User: The target is RNA 2',3'-cyclic phosphodiesterase from Rubinisphaera.

Target sequence: MSDSVTDTRYFLGIPFPEDVRKELRRFTPGRSAGIRPTAAKKLHLTLHFLGPLDRQHLATVVEEMRRFQAAAFSLTIVGAGQFPERGRARVLWAGVESSAALTELHRRTAEMLAKAMGFSAEKRRYRPHITLARCQSSVRQRELERFQQATKSLQIANIVVDSIVLFRSQPQQLSAGYAHEYERVAEVRLR

Starting minibinder: MEELLIDRVYLVEKKGKFYVIKRLRSGGKQSVYSISEISEKEFDKLVMNFFPVQILYDDEIELL

A model of the two together, with the target as the first chain:
Amino acid sequence: MSDSVTDTRYFLGIPFPEDVRKELRRFTPGRSAGIRPTAAKKLHLTLHFLGPLDRQHLATVVEEMRRFQAAAFSLTIVGAGQFPERGRARVLWAGVESSAALTELHRRTAEMLAKAMGFSAEKRRYRPHITLARCQSSVRQRELERFQQATKSLQIANIVVDSIVLFRSQPQQLSAGYAHEYERVAEVRLR
Amino acid sequence: MEELLIDRVYLVEKKGKFYVIKRLRSGGKQSVYSISEISEKEFDKLVMNFFPVQILYDDEIELL
């Protein structure tokens, strides 16, 4: 029986074009003791975590995505922070400027998922962010300060959001542990 | 053979201790939580290797 660490999982997210991912890489910490940067190809904005899906639910989510319609919009990546906000940092992230369009997309996609699979929305407030790095307990304060300094100027404006993607995250055994690989299972274009 | 699917994993560091909280999907709307204290080494592995990583603040635990 697999546990949650080794299970295939799904999430719905907004992908970024290559030029945006390259720009974000400039603000992504380098690998050092206690820090693992997010590979540029894995950079995204999560809308919803779905967890594991059986074949029927996967099929119905894909079908509902094909019917989903929403306008394309622009977003701005600005600022940076950490989770948890207080205490030892575990996730270092780039921020996303609040917008009615993103809030509406998040709401409407939650409704779509509820219809497709009985999705229960997260009780916690949606905190849109882009994970740039993950931190172990051993991360040094100086590395966090370098991140804070490097990201003071982080602003990438006028990013067109014109698709949402159903991603499949699969653990893959590596010599030093696991890494998750993402596959795009379905994509719907926004117009 | 009936096993509940883990559909959410939350990681919590509180007062120098480390916890994993698993939300179990039990046929739709029901949320059942399993809380385990784990070692710092295991916590670090989950933070670095598990996706999605959902980190909770202390005050957010009560919202589950």

Expert: All the structures and binding effects discussed here are predicted by computation rather than measured in a laboratory.

User: What does Met48 to Asp do in the binder's helix?

Expert: It is predicted to weaken binding greatly. Met48 nestles among the target's Ile35, Arg36, Arg134, Cys135 and Gln136, and with Asp no reliable bound arrangement emerges. A short, charged side chain probably cannot replace that nonpolar packing, even with arginines nearby.

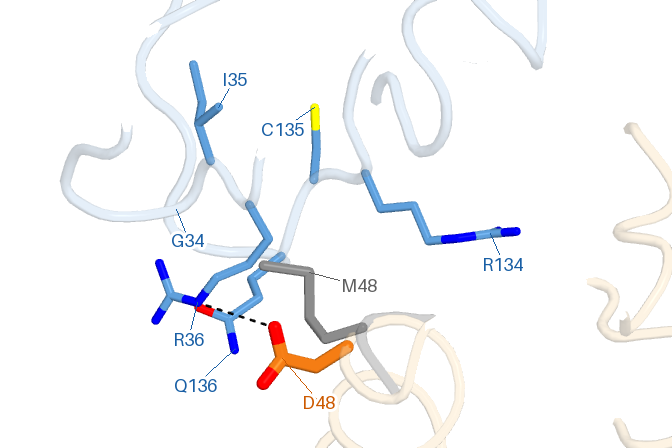
Met48 to Asp near the target's Ile35, Arg36 and Arg134, with the old side chain gray, the new one orange and target residues blue. In every panel, a dashed line is a polar contact in that particular model; the text counts only contacts that most of the models share.

User: What about Arg25 to Met with Val53 to Tyr, both in loops?

Expert: The predicted effect is negative. Met25 loses arginine's hydrogen bonds to the target backbone at Leu50 and Pro52. Tyr53 leaves the target's Arg134 for Phe49, Glu122 and Arg124, while the binder's Arg8 and Tyr10 lose their polar bonds to Glu122. Either mutation could be responsible.

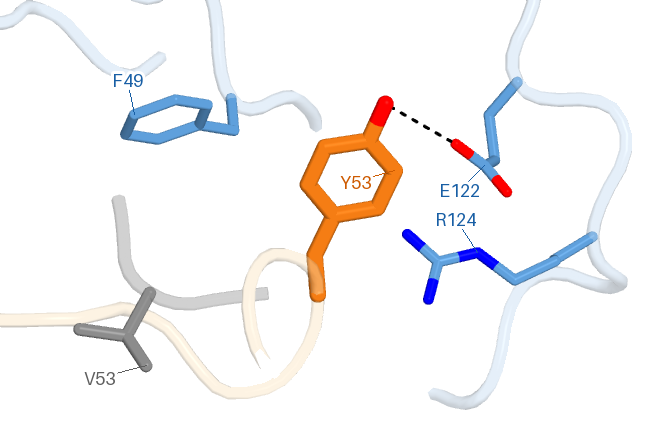
Val53 to Tyr near the target's Phe49, Glu122 and Arg124, with the old binder overlaid on the new pose.

User: And Asp44 to Phe in the helix, with Leu63 to Gln in the tail?

Expert: Predicted binding is about the same. Phe44 gives up a salt bridge to the target's Arg90 and hydrogen bonds to Ser137, but lies against both residues and Gln136. Gln63 reaches the target's Arg124. The new packing may offset the lost polar bonds.

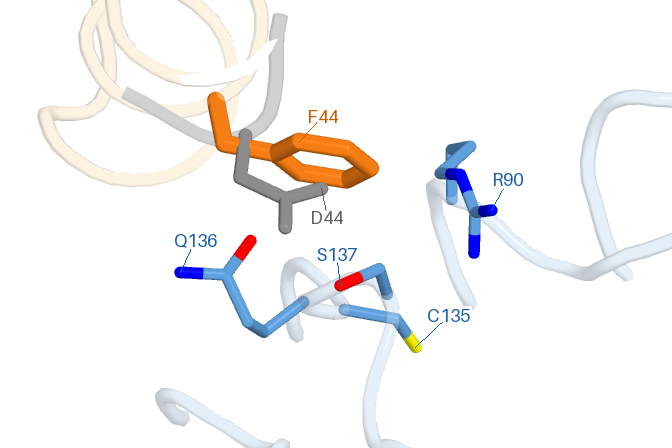
Asp44 to Phe beside the target's Arg90, Gln136 and Ser137.

User: How does Val47 to Ala, in the same helix, fare?

Expert: It is predicted to destabilize the complex severely. Val47 rests on the target's Arg90 and hydrogen-bonds through its backbone to Arg134, whereas alanine only grazes Arg134. Valine's branched side chain probably seats the helix against the nonpolar stem of Arg90.

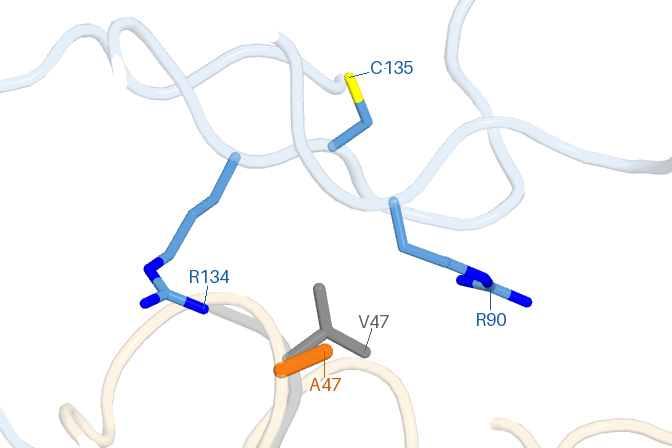
Val47 to Ala beside the target's Arg90 and Arg134.

User: Suppose Asn49 to Gln, at the helix's end, comes with Val53 to Trp?

Expert: This mutant is predicted to diminish binding. Gln49 loses asparagine's hydrogen bond to the target's Arg36. Trp53 moves from the target's Arg134 to Arg124, Tyr126 and His129, and the binder shifts. Large rings may fit poorly at 53, though neither Tyr nor Trp appears alone.

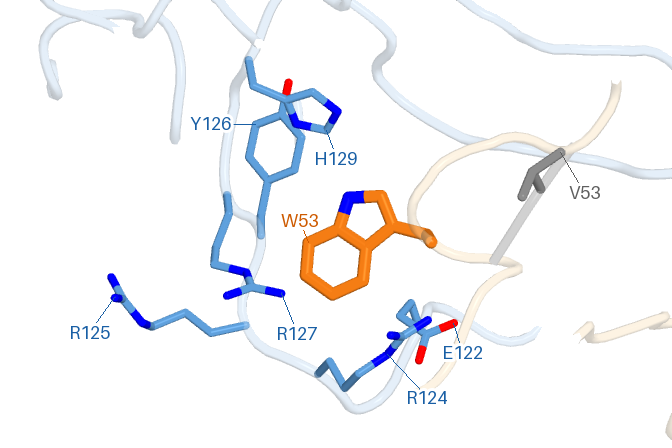
Val53 to Trp near the target's Arg124, Tyr126 and His129, with the old binder overlaid on the new pose.

User: What about Asn49 to Asp by itself?

Expert: The predicted effect is neutral. Asp49 turns the hydrogen bond with the target's Arg36 into a salt bridge and adds bonds to Tyr178 and His180. The extra contacts bring no evident benefit, so the starting design remains the incumbent.

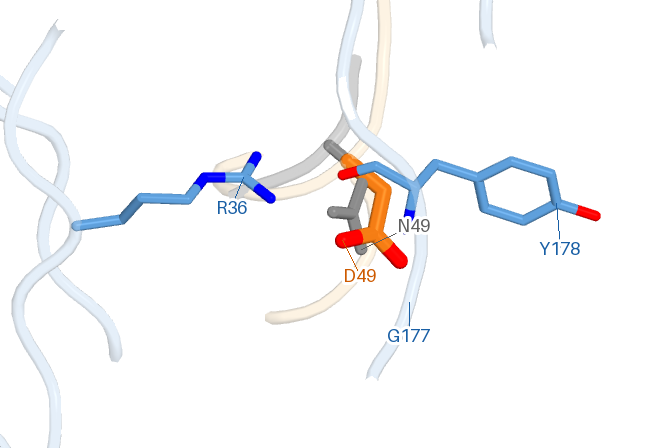
Asn49 to Asp beside the target's Arg36, Gly177 and Tyr178.

User: What does Tyr57 to Asp do in the loop after the binder's last strand?

Expert: It is predicted to strengthen binding, and this mutant becomes the incumbent. Like tyrosine, Asp57 touches the target's Pro84 and bonds to the Glu85 backbone. It adds a hydrogen bond to the Arg86 backbone and a salt bridge with Arg127, which apparently outweigh repulsion from Glu85.

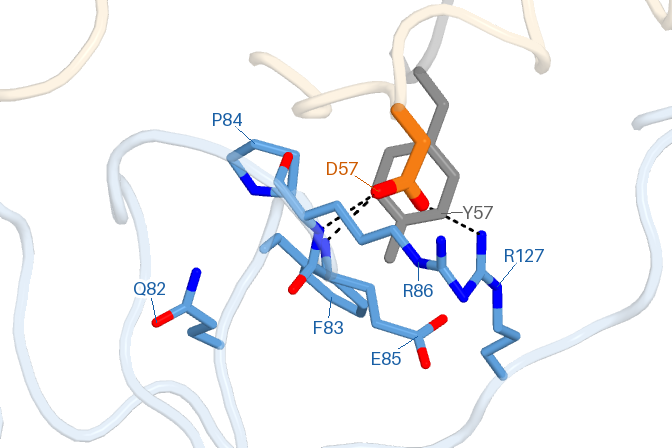
Tyr57 to Asp near the target's Pro84, Glu85, Arg86 and Arg127.

User: With Asp57 in place, what about Arg23 to Ile in the second strand, plus Val47 to Phe?

Expert: The predicted effect is strongly negative. Ile23 loses arginine's hydrogen bond to the target's Ser120 backbone. Phe47 retains valine's contacts and adds the target's Val91, but the binder's Ile55 comes off Phe83. The ring may crowd this site, although the loss at 23 could also matter.

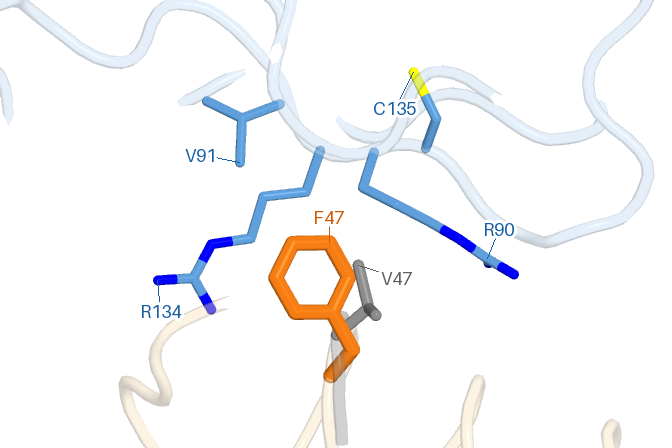
Val47 to Phe near the target's Arg90, Val91 and Arg134.

User: And Glu13 to Ile with Phe18 to Tyr, on neighboring strands?

Expert: Predicted binding hardly moves. Ile13 forfeits salt bridges with the target's Arg88 and Arg90, and position 18 only brushes Arg90 with either ring. Those bridges seem dispensable here, perhaps because water competes for the charges.

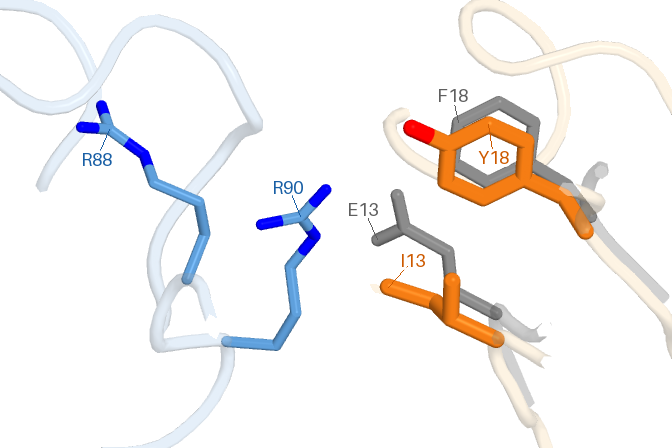
Glu13 to Ile and Phe18 to Tyr near the target's Arg88 and Arg90.

User: How about Asp44 to Pro?

Expert: It is predicted to destabilize the complex. Pro44 scarcely reaches the target's Arg90 and Ser137, and the binder's Glu40 also lets go of Ser137. Since the Phe44 mutant tolerates losing aspartate's bonds, proline's tendency to distort a helix is a plausible cause.

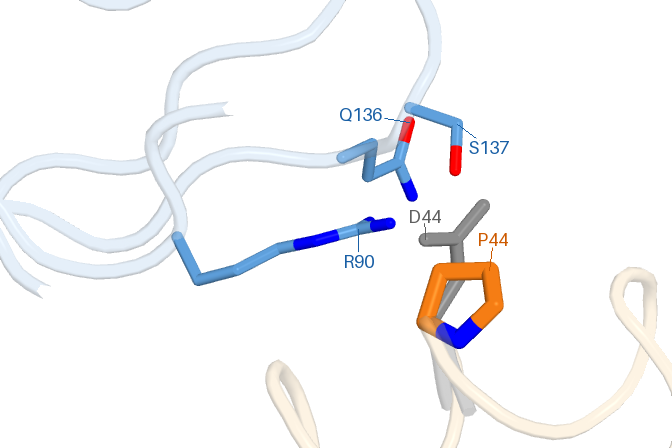
Asp44 to Pro near the target's Arg90, Gln136 and Ser137.

User: Does Asn49 to Asp behave differently alongside Asp57?

Expert: No, the predicted effect is again neutral. A salt bridge replaces the hydrogen bond to the target's Arg36, while packing against Tyr178 fades. The incumbent keeps Asn49.

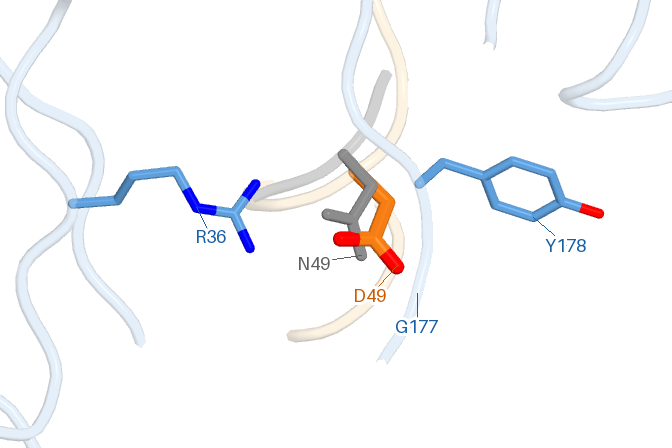
Asn49 to Asp near the target's Arg36 and Tyr178.

User: What happens with Glu60 to Leu in the tail?

Expert: Binding is predicted to weaken. Glu60 forms salt bridges with the target's Arg124 and Arg127, while leucine makes no lasting contact. The binder's Leu63 also slips off Arg124, suggesting that the negative charge tethers the tail to this basic patch.

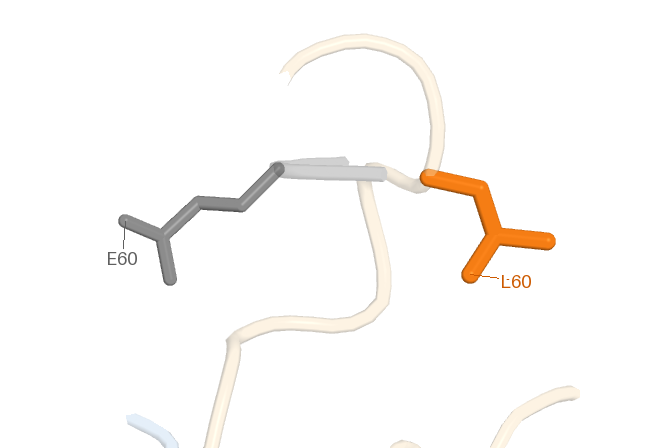
Glu60 to Leu, with the old binder overlaid on the new pose and no target residue near enough to draw.

User: And Leu63 to Phe, further along?

Expert: It leaves predicted binding essentially unchanged. Leu63 leans on the target's Arg124 and Phe63 finds no stable partner, so that packing probably contributes little.

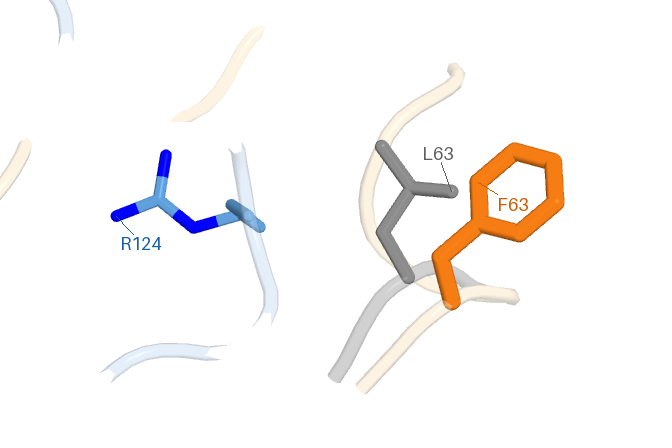
Leu63 to Phe near the target's Arg124.

User: What about Asp44 to Ser?

Expert: The complex is predicted to be about as stable as the incumbent's. Serine loses aspartate's bonds to the target's Arg90 and Ser137 and only skims them. Its contacts resemble proline's, which supports the idea that proline's problem lies in the backbone.

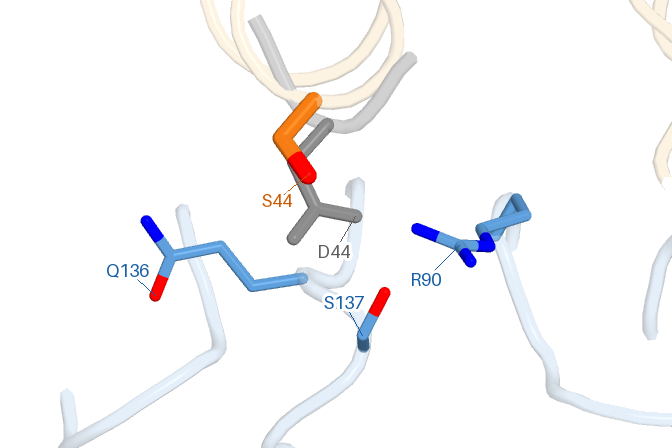
Asp44 to Ser near the target's Arg90, Gln136 and Ser137.

User: How does Leu63 to Glu fare?

Expert: No real change in binding is predicted. Glu63 trades packing on the target's Arg124 for glancing contact with Lys123 and Arg124. No salt bridge forms, perhaps because the chain's end is too mobile.

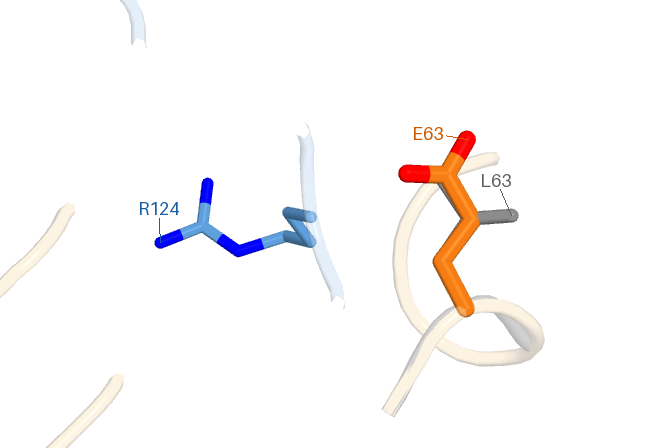
Leu63 to Glu near the target's Arg124.

User: What about Ser31 to Pro with Pro52 to Phe, both in loops?

Expert: The pair is predicted to boost binding and becomes the incumbent. Pro31 just touches the target's Ser120, where serine has no steady contact. Phe52 keeps proline's contacts with the target's Arg9 and Phe49 and adds Val5, while the binder's Phe50 gains Thr6, Pro171 and Tyr178. Broader aromatic packing may explain the gain, but Pro31 could contribute by stiffening its loop.

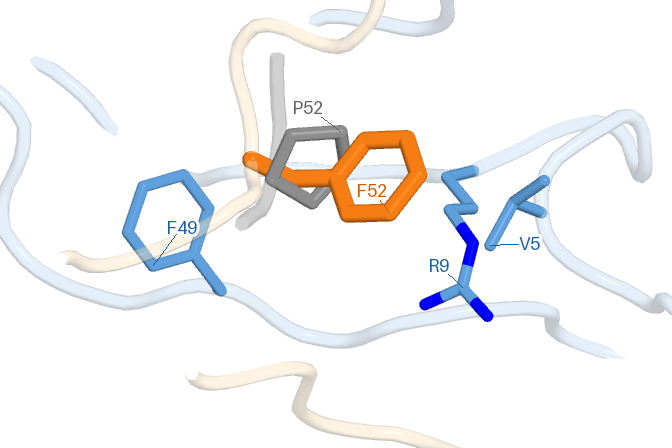
Pro52 to Phe beside the target's Val5, Arg9 and Phe49.

User: On that incumbent, what does Ile6 to Val do in the binder's opening loop?

Expert: Its predicted effect is negligible. Val6 keeps the backbone hydrogen bond to the target's Arg9, which needs no particular side chain, and adds a seemingly unimportant contact with Ser4.

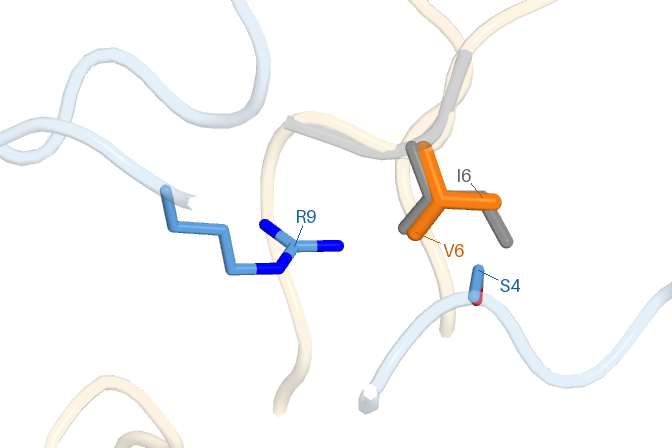
Ile6 to Val near the target's Ser4 and Arg9.

User: And Ile6 to Val together with Asn49 to Asp?

Expert: Predicted binding stays level, so neither is kept. Val6 again touches the target's Ser4. Asp49 retains asparagine's bonds to the target's Tyr178 and His180 and adds the Arg36 salt bridge, while the binder's Phe50 loses contact with Pro171.

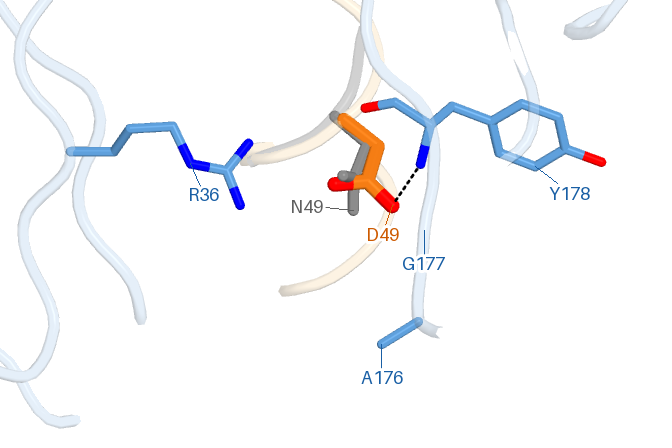
Asn49 to Asp beside the target's Arg36, Gly177 and Tyr178.

User: Which design is best overall?

Expert: The one carrying Tyr57 to Asp, Ser31 to Pro and Pro52 to Phe. It is predicted to bind far more strongly than the starting design, with a confidently modelled interface.

Final sequence: MEELLIDRVYLVEKKGKFYVIKRLRSGGKQPVYSISEISEKEFDKLVMNFFFVQILDDDEIELL

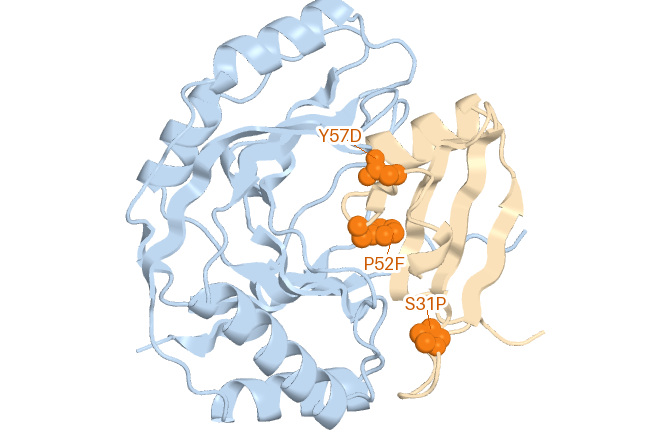
The final complex, with the target pale blue, the binder pale orange and side chains that differ from the start as orange spheres.

User: What does this target want from a binder?

Expert: The predictions favor nonpolar anchors on the binder's helix: valine at 47 against the target's Arg90, and methionine at 48 among Arg36, Arg134, Cys135 and Gln136. They also favor acidic residues at binder positions 57 and 60, facing the target's Arg127 and, for 60, Arg124.

In the best model, the binder's Phe50, Phe51 and Phe52 cover a surface including the target's Val5, Phe11, Phe49 and Tyr178, though Phe52's predicted benefit cannot be separated from Pro31's. Binder positions 6, 13, 18, 44 and 63 tolerate some variety, and 49 accepts Asn or Asp.

The predictions argue against Ala47, Asp48, Pro44 and Leu60 in the binder. On less certain evidence from paired mutations, they also disfavor large rings at 47 or 53 and nonpolar replacements for Arg23 or Arg25.